# Substitutions in a nanobody against a Ner DNA-binding domain

The target is a Ner winged helix-turn-helix DNA-binding domain-containing protein from Pseudoxanthomonas, possibly just one domain of it.

Target sequence: MTGTREQHEVIKMRLRLVGSSLACIARELGIQPTTVTATSQGKRRSRRIEQAIARKLGCTPQSLWPGRYVEASAEGDPP

Starting nanobody, numbered sequentially along the chain: QVQLVESGGRLVQTGGSLRLSCAASGDTFRIPDMGWFRQAPGKEREFVAAISLANGRTYYADSVAGRFTISRDNAKNTVALQMNSLKPEDTAIYYCAAFSYSPSGKSGDYWGQGTQVTVSS

A model of the two together, with the target as the first chain:
């Protein structure tokens, strides 16, 4: 997984392929689309928004943004 | 494990057309989405086009919308990118990508080695 801009483009694409979008997520959450976009880009953090994106894609926030969730301890937890 | 093999990149004239192909092999039944990214010299890799193998839905970057068409052949686990009205700005290494999903919420990305497309003036 390369830089944050590439991952943001991947997230936009994957959302469109499941019939959603960052704008759809913003409407569902009742917040500004720019806030959702900034969260996807890594310019801000929001557990609520990150969880909503991951849920729509059928995965976890840790799988979409491994570096944002270091306390999840994937590297430190026993298998 | 999934392997992706791109083919079809070559030199073409401005205004020309080219068709790229990508074949997926290995453990492919959890690959619902495939697509194309490209990287021009000195630039970051950028999204081009993607298709869902599950439902056929497509999505295109604004810079290629209307000129490029992505398609799939689920029986062969391949996708193709038809590129029309090519411009010098389309010159890049084109990478096939596949995005796996799992019920546990884990996802994985797979990338090919790339195929060079050069569009001359």
């Amino acid at each position: 997984m390369t830089g944050t801009r590439e991952q943001h483009e991947v997230i936009k694409m994957r959302l469109r392929l499941v019939g959603s979008s960052l704008a759809c997520i913003a409407r569902e959450l009742g917040i500004q689309p720019t806030t959702v976009t900034a969260t996807s880009q890594g310019k801000r953090r929001s557990r609520r928004i990150e969880q909503a994106i991951a849920r729509k894609l059928g995965c976890t926030p840790q799988s979409l943004w491994p570096g944002r969730y270091v306390e999840a301890s994937a590297e430190g937890d026993p298998p | 494990q999934v392997q992706l093999v791109e083919s079809g990149g070559r030199l073409v004239q401005t205004g020309g057309s080219l068709r790229l192909s990508c074949a997926a092999s290995g453990d492919t039944f959890r690959i619902p989405d495939m697509g194309w990214f490209r990287q021009a010299p000195g630039k970051e890799r950028e999204f081009v086009a993607a298709i869902s193998l599950a439902n056929g839905r497509t999505y295109y970057a604004d810079s290629v919308a209307g000129r490029f068409t992505i398609s799939r052949d689920n029986a062969k686990n391949t996708v193709a990118l038809q590129m029309n009205s090519l411009k010098p700005e389309d010159t890049a290494i084109y990478y096939c990508a596949a995005f796996s999903y799992s019920p546990s919420g884990k996802s994985g990305d797979y990338w090919g080695q790339g195929t060079q497309v050069t569009v001359s003036s």

All structures and binding effects described here are inferred by computation, not observed in experiments.

## Mutant 1

Judged against the starting design, the first incumbent, Ala50Asp, Gly105Gln and Asp109Met confer greatly diminished predicted binding. The mutant has no reliable modelled placement. In the incumbent, CDR2 Ala50 rests against target Met13, CDR3 Gly105 grazes target Thr60 and Ser63, and Asp109 has no lasting contact. A carboxylate beside a hydrophobic methionine is a plausible cost, though the three effects cannot be separated.

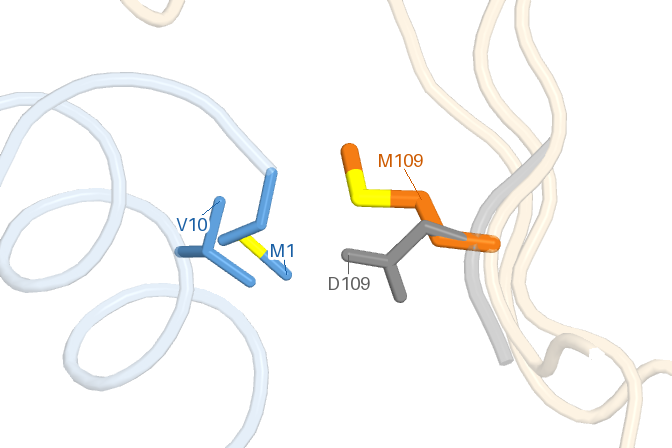
Asp109Met overlaid on the incumbent's pose near target Met1 and Val10, with the old side chain gray, the new one orange and target residues blue. Each close-up shows one of several predicted models, with close polar atoms joined by dashes; some don't hold up in repeat predictions, and the text doesn't count them.

## Mutant 2

The combination of Tyr59Met, Ser104Gly and Ser107Asp seems to hurt predicted binding. CDR2 Met59 lies against target Met13 and Arg16, as the tyrosine does, but is more flexible and lacks its flat ring. In CDR3, position 104 stays out of contact, and Asp107 gives up the serine's light touch on target Arg14 and Ser63. These small differences leave the cause uncertain.

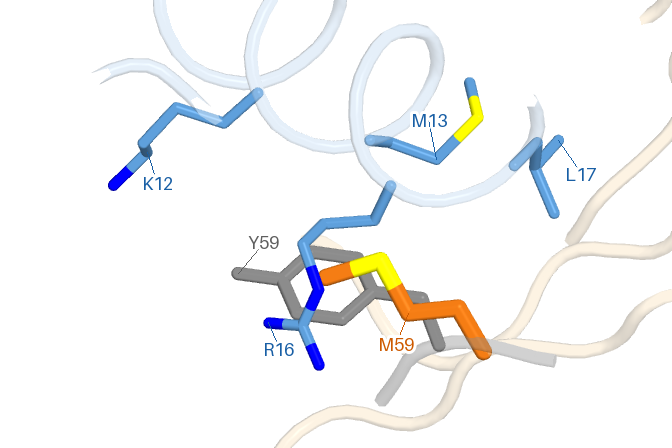
Tyr59Met with target Lys12, Met13, Arg16 and Leu17.

## Mutant 3

Asp33Leu, Ser102Asp and Ser104Tyr, when placed in the incumbent, shift predicted binding unfavorably. Originally, CDR1 Asp33 sits against target Leu17, CDR3 Ser102 brushes target Gly58, and Ser104 has no regular partner. Leucine might seem a natural match for target Leu17, but the mutant cannot be positioned with confidence, so no new contacts are available to explain the decline.

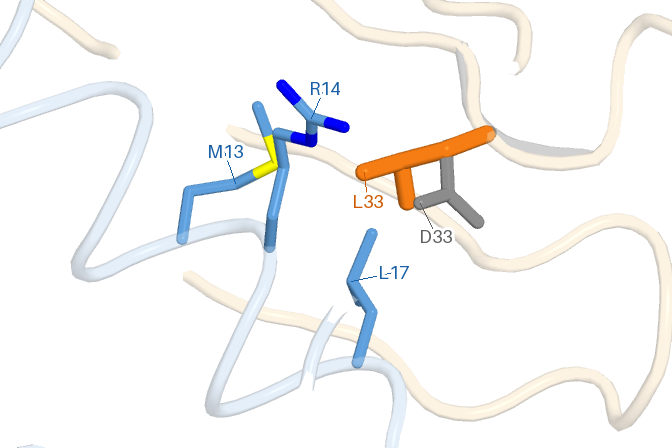
Asp33Leu overlaid on the incumbent's pose, with target Met13, Arg14 and Leu17.

## Mutant 4

Following Pro32Gln, Ser100Gly and Ser107Ala, the nanobody is predicted to bind more strongly. Positions 32 and 100 previously lacked stable contacts. Now CDR1 Gln32 just reaches target Arg14, and the Gly100 backbone hydrogen-bonds to that arginine. Ala107 trades the serine's glancing contacts for packing against target Glu6.

Binder Tyr101 leaves target Arg14, while binder Gly105 gains a backbone-to-backbone hydrogen bond with target Ser63. Smaller side chains may let CDR3 bring its main chain closer to the target. All three substitutions carry forward into the new incumbent.

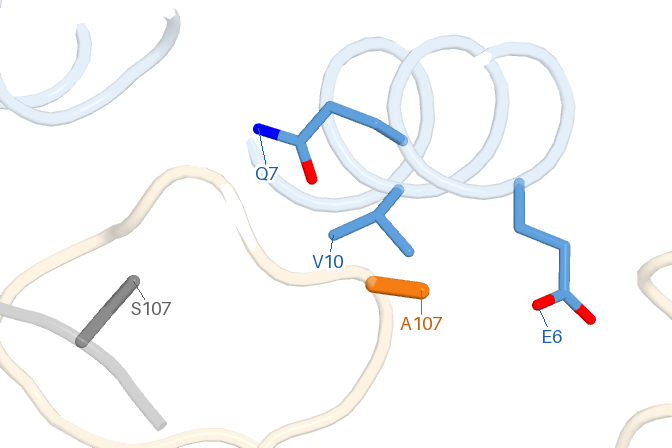
Ser107Ala with target Glu6, Gln7 and Val10, the old binder overlaid on the new pose.

## Mutant 5

The variant with Ile51Val, Phe99Leu and Gly100Tyr shows a large loss of predicted affinity. CDR2 position 51 only skims target Leu17 in either form. CDR3 Leu99 keeps the phenylalanine's helical partners, target Val10, Met13 and Arg14, but offers them less surface. Tyr100 loses the glycine's backbone bond to target Arg14.

The nanobody repositions, adding some packing elsewhere but breaking the bond from its Gly105 to target Ser63. This stretch may need a ring at 99 and little bulk at 100.

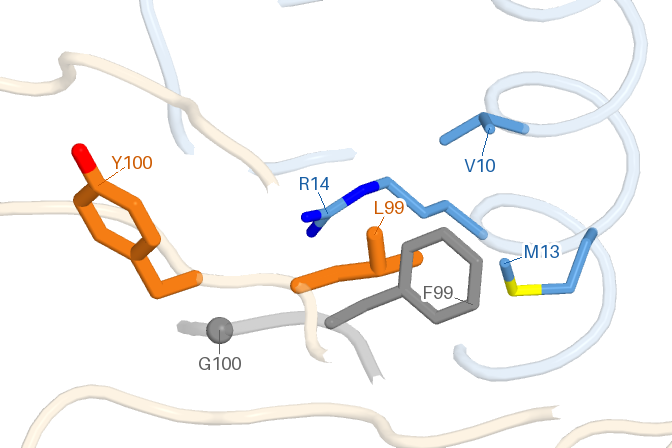
Phe99Leu and Gly100Tyr with target Val10, Met13 and Arg14.

## Mutant 6

Judged against the incumbent, Tyr59Phe, Phe99Trp and Ala107Asp confer essentially no change in predicted binding. Phe59 still covers target Met13 and Arg16, suggesting that the tyrosine hydroxyl is dispensable, and Trp99 retains target Val10, Met13 and Arg14. Asp107 lets go of the like-charged target Glu6. In the altered pose, binder Tyr101 meets target Gly58 and binder Gly105 loses its bond to target Ser63. Exchanging one aromatic ring for another appears tolerable, but the incumbent stays.

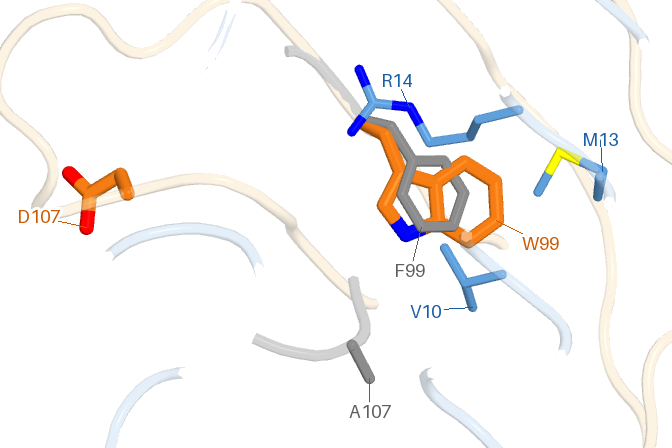
Phe99Trp and Ala107Asp with target Val10, Met13 and Arg14, the old binder overlaid on the new pose.

## Mutant 7

The Asn55Asp and Lys106Leu pair seems to do little to predicted binding. CDR2 Asn55 hydrogen-bonds to the backbone of target Leu17, a contact that aspartate, lacking the amide donor, does not keep. Position 106 swaps a faint contact with target Gln7 for one with target Ser63, and the binder's Gly105 bond to that serine disappears. Neither lost bond looks essential here. The incumbent is retained.

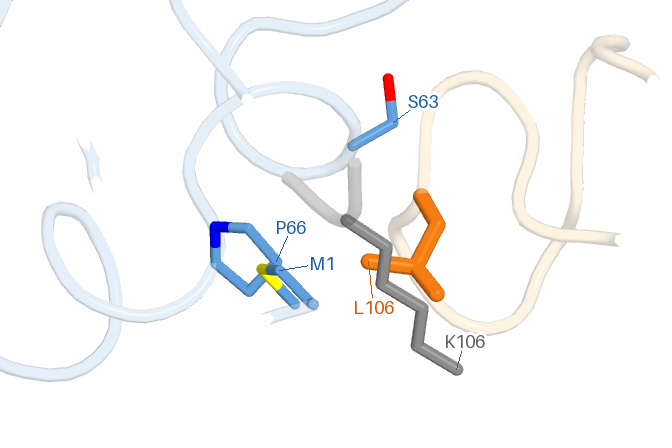
Lys106Leu with target Met1, Ser63 and Pro66, the old binder overlaid on the new pose.

## Mutant 8

Asp33Asn, Tyr59Gly and Phe99Val, introduced into the incumbent, shift predicted binding sharply for the worse. The incumbent's Asp33 forms a salt bridge with target Arg14, whereas neutral Asn33 keeps only the packing on target Leu17. Gly59 has no side chain to cover target Met13 and Arg16, and Val99 holds target Met13 but releases Val10 and Arg14.

The pose moves, and binder Asn55, Gly100 and Gly105 lose their hydrogen bonds. New contacts from framework Phe37 and Phe47 apparently cannot make up for removing a charge pair and two rings.

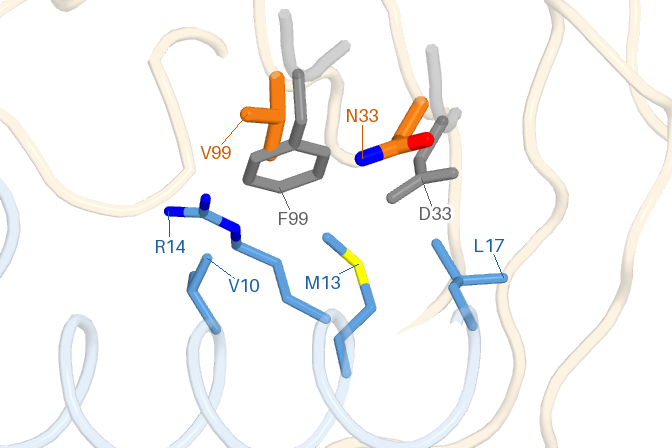
Phe99Val and Asp33Asn with target Val10, Met13, Arg14 and Leu17.

## Mutant 9

With Ser52Asp, Pro103Lys and Ala107Ser, the nanobody is expected to bind far more weakly. Each position disengages as the pose changes: 52 from target Leu17, 103 from target Cys59 and Ser63, and 107 from target Glu6. Binder Asn55 and Gly105 also lose their hydrogen bonds. Aspartate is a poor partner for a leucine, and removing the proline may loosen CDR3, but neither effect is isolated.

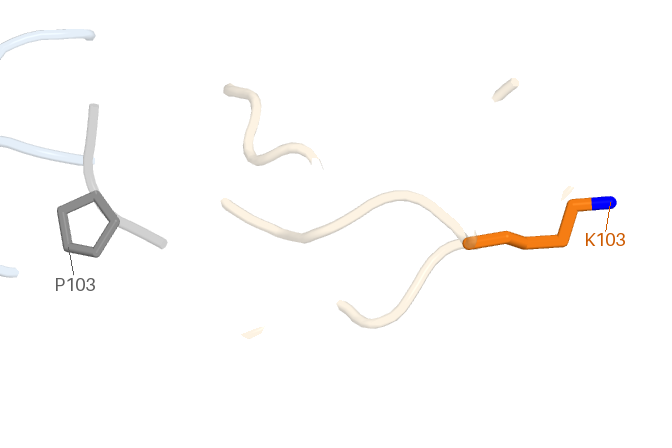
Pro103Lys, the old binder overlaid on the new pose, with no target residue near enough to draw.

## Mutant 10

The variant carrying Ser52Arg and Tyr101Val gains predicted affinity. Where CDR2 Ser52 meets only target Leu17, the long arginine lies along target Leu17 and Val18 and hydrogen-bonds to the backbone of target Leu57. That reach may offset its closeness to the like-charged target Arg14. Val101 settles against Cys59 in a target loop, whereas the incumbent's tyrosine has no steady partner.

The nanobody reseats. Its Gln32 bonds to the target backbone at Leu57 and Gly58, and its Gly108 to that of target Ser63, while the bonds from binder Asn55, Gly100 and Gly105 are lost. Both substitutions join the incumbent.

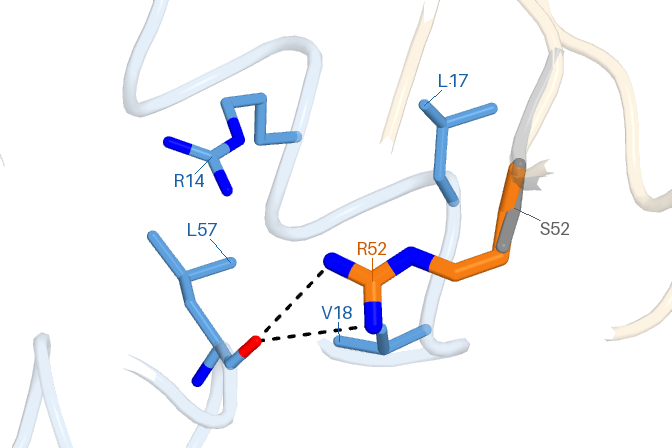
Ser52Arg with target Arg14, Leu17, Val18 and Leu57, the old binder overlaid on the new pose.

## Mutant 11

Compared with the incumbent, Arg30Tyr, Ser102Asp and Gly108Leu confer about the same predicted binding. CDR1 position 30 remains off the interface. Positions 102 and 108 surrender their backbone bonds to target Ser63, and binder Gln32 loses its hydrogen bonds as the pose shifts. In exchange, binder Gly100 bonds to target Arg14, Gly105 bonds to target Thr60, and Lys106 leans on target Ser63. CDR3 seems to have alternative grips of similar value, and the incumbent stands.

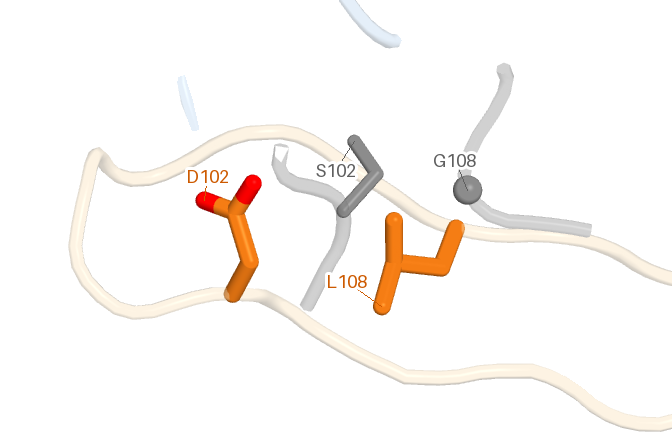
Ser102Asp and Gly108Leu, the old binder overlaid on the new pose, with no target residue within drawing range.

## Mutant 12

The Arg57Asn, Tyr59Arg and Asp109Tyr set seems to make little difference to predicted binding. CDR2 Asn57 loses the arginine's bond to the target Arg16 backbone and most of its contact with target Leu17. Arg59 takes over both roles but leaves target Met13.

Tyr109 exchanges a hydrogen bond to target Thr2 for packing on target Gln7, Val10 and Ile11 and a bond to the target Leu64 backbone. The pose changes, and binder Gln32 again loses its bonds. Gains and losses appear to cancel, so nothing carries forward.

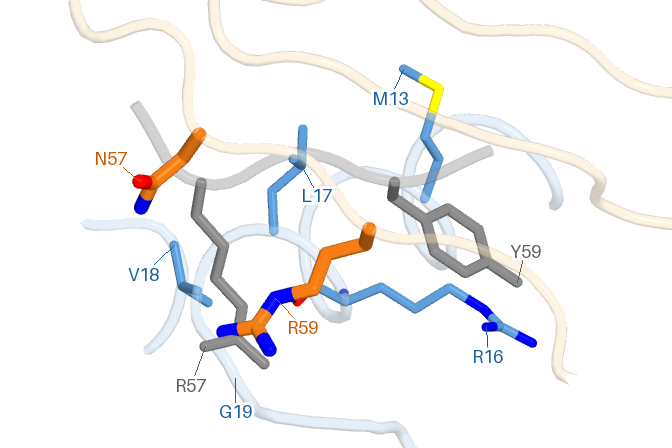
Tyr59Arg and Arg57Asn with target Met13, Arg16, Leu17, Val18 and Gly19.

## Mutant 13

Ser104Gly, Lys106Ile and Gly108Lys, when placed in the incumbent, shift predicted binding favorably. Position 104 drops its hydrogen bond to target Asp77 and comes just within reach of target Thr60. Ile106 packs against target Ser63, where lysine only brushes target Gln62 and Pro66. Lys108 forfeits the glycine's backbone bond to target Ser63.

In the new pose, binder Gly105 bonds through its backbone to target Thr60 and Ser63, and binder Ala107 meets target Cys59. This closer CDR3 fit may outweigh the bonds that binder Gln32 and Arg52 lose around target Leu57. Ser104Gly also appears in the weaker mutant 2, so context probably matters. All three enter the incumbent.

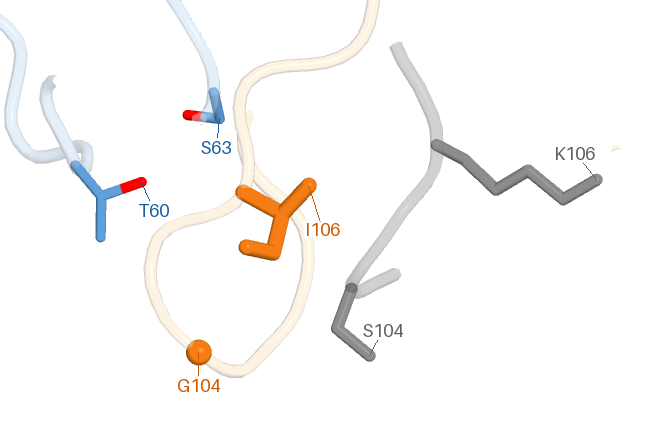
Ser104Gly and Lys106Ile with target Thr60 and Ser63, the old binder overlaid on the new pose.

## Mutant 14

Following Asp33Leu and Ile51Val, predicted binding is much weaker. Leu33 keeps target Leu17 and adds Met13, but cannot form the salt bridge to target Arg14. Binder Gln32 also loses its bond to that arginine, although the backbones of binder Gly100 and Lys108 engage it. Val51 slips away from target Leu17.

Leaving the arginine without its counter-charge is the likeliest cost, consistent with mutants 3 and 8. Ile51Val also features in the much weaker mutant 5, however, and may contribute.

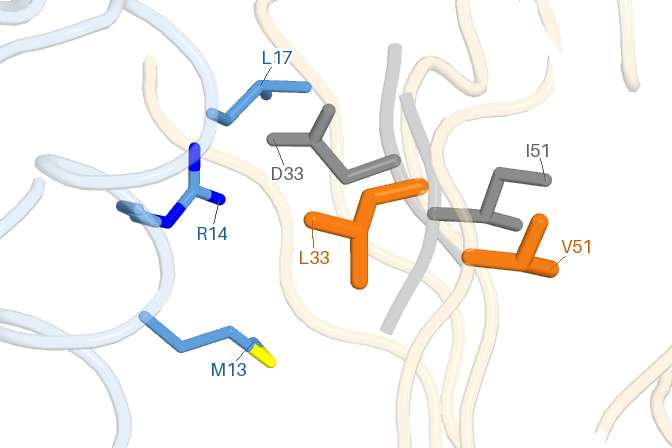
Asp33Leu and Ile51Val with target Met13, Arg14 and Leu17.

## Mutant 15

The variant combining Asp33Ala, Phe99Asp and Ala107Asp suffers a large predicted affinity loss. No dependable pose emerges. The substitutions remove the acid paired with target Arg14, put a charge where a ring covers target Val10 and Met13, and enlarge a residue nestled against target Cys59 and Ser63. Any of these could disrupt the fit.

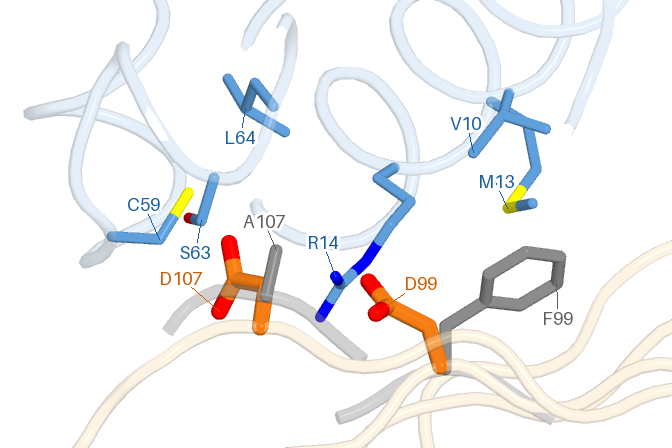
Phe99Asp and Ala107Asp overlaid on the incumbent's pose, with target Val10, Met13, Arg14, Cys59, Ser63 and Leu64.

## Mutant 16

Set against the incumbent, Arg57Lys, Tyr59Arg and Ile106Tyr confer diminished predicted binding. Lys57 preserves the packing on target Leu17, and Tyr106 that on target Ser63. Arg59 leaves target Met13 for Leu17 and brings its positive charge close to target Arg16. In mutant 12, the same substitution bonds to that residue's backbone at no net cost. Here the bond is absent, so repulsion may prevail.

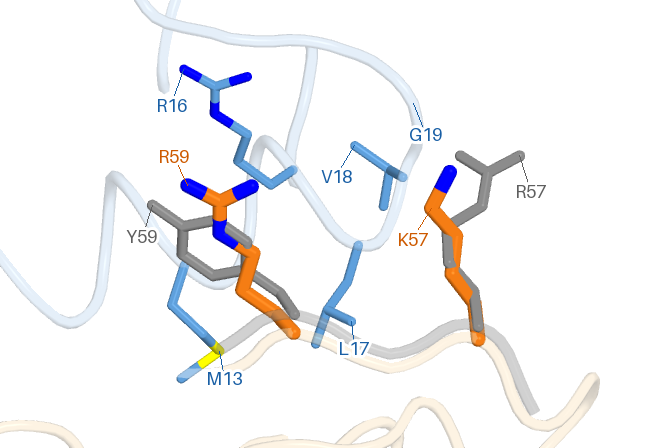
Tyr59Arg and Arg57Lys with target Met13, Arg16, Leu17, Val18 and Gly19.

## Mutant 17

The Arg52Tyr, Ile106Ser and Ala107Thr combination seems to hurt predicted binding badly. Tyr52 stays on target Leu17 and removes the like-charge pairing with target Arg14. Ser106 retains little of the isoleucine's packing on target Ser63. Thr107 keeps target Cys59, reaches Leu64 and adds a hydrogen bond to the Ser63 backbone. Lost packing at 106 may matter, but the contacts do not explain so large a drop.

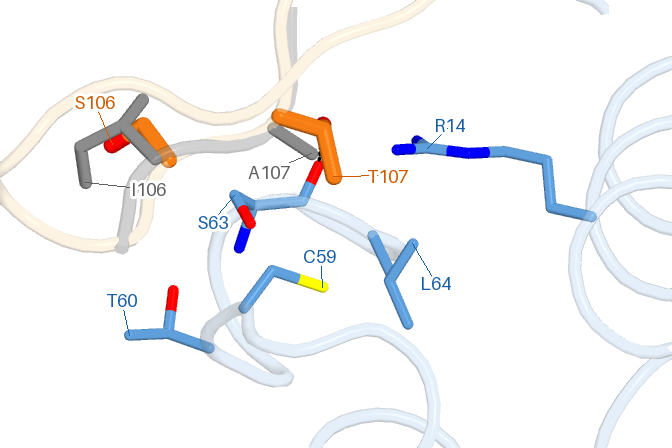
Ala107Thr and Ile106Ser with target Arg14, Cys59, Thr60, Ser63 and Leu64.

## Mutant 18

Ala50Pro, Gly100Leu and Gly105Ala, added to the incumbent, shift predicted binding steeply downward. Pro50 keeps target Met13 and adds Leu17, while framework Phe47 loses that methionine. Leu100, like the glycine, only grazes target Arg14. Ala105 touches target Cys59 and keeps the bond to Thr60, but loses the one to Ser63.

Binder Glu44 and Tyr59 gain contacts without rescuing the mutant. Proline may strain the strand at 50, and CDR3 may need its glycines' flexibility.

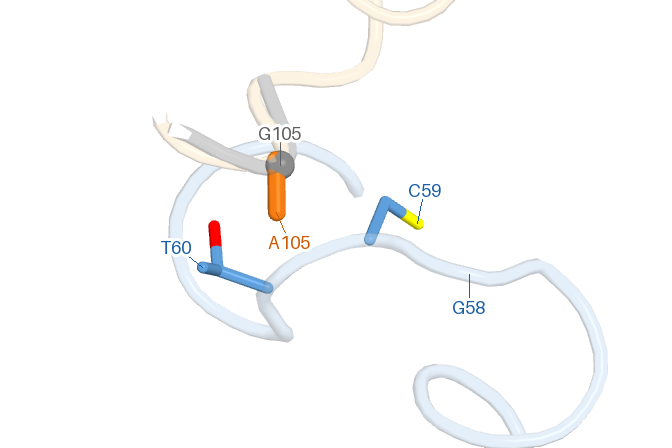
Gly105Ala with target Gly58, Cys59 and Thr60.

## The final design

Mutant 13 is the best design overall, with a confidently modelled interface and far stronger predicted binding than the start. It carries Pro32Gln, Ser52Arg, Ser100Gly, Tyr101Val, Ser104Gly, Lys106Ile, Ser107Ala and Gly108Lys.

Final sequence: QVQLVESGGRLVQTGGSLRLSCAASGDTFRIQDMGWFRQAPGKEREFVAAIRLANGRTYYADSVAGRFTISRDNAKNTVALQMNSLKPEDTAIYYCAAFGVSPGGIAKDYWGQGTQVTVSS

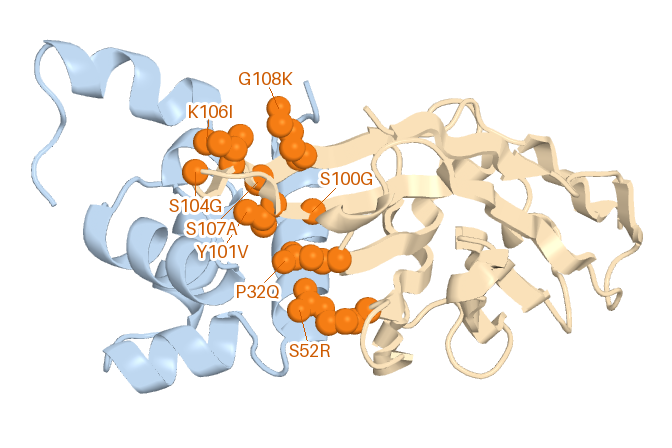
The final complex, with the target pale blue, the binder pale orange and side chains that differ from the start as orange spheres.

## What this target wants from a binder

Because substitutions come in groups, preferences at single positions remain inferences. The predictions favor covering the target's helical face at Val10, Met13 and Leu17 with aromatic residues at binder positions 99 and 59, alanine at 50 and the long Arg52. They favor an acid at binder position 33 to pair with target Arg14, supported by Gln32. Framework Phe37, Phe47 and Trp111 add packing, while binder Glu44 and Arg45 pair with target Arg5 and Glu6, though none of these is varied.

Around target Cys59, Thr60 and Ser63, the predictions favor a closely fitting CDR3, with glycine at 100 and 105, a backbone free to hydrogen-bond, and nonpolar Val101, Ile106 and Ala107. They disfavor removing the acid at 33, losing the ring at 99, enlarging either glycine, or placing aspartate against the target's hydrophobic helix face. Extra contacts alone do not ensure better predicted binding, especially when they come at the expense of the salt bridge to target Arg14.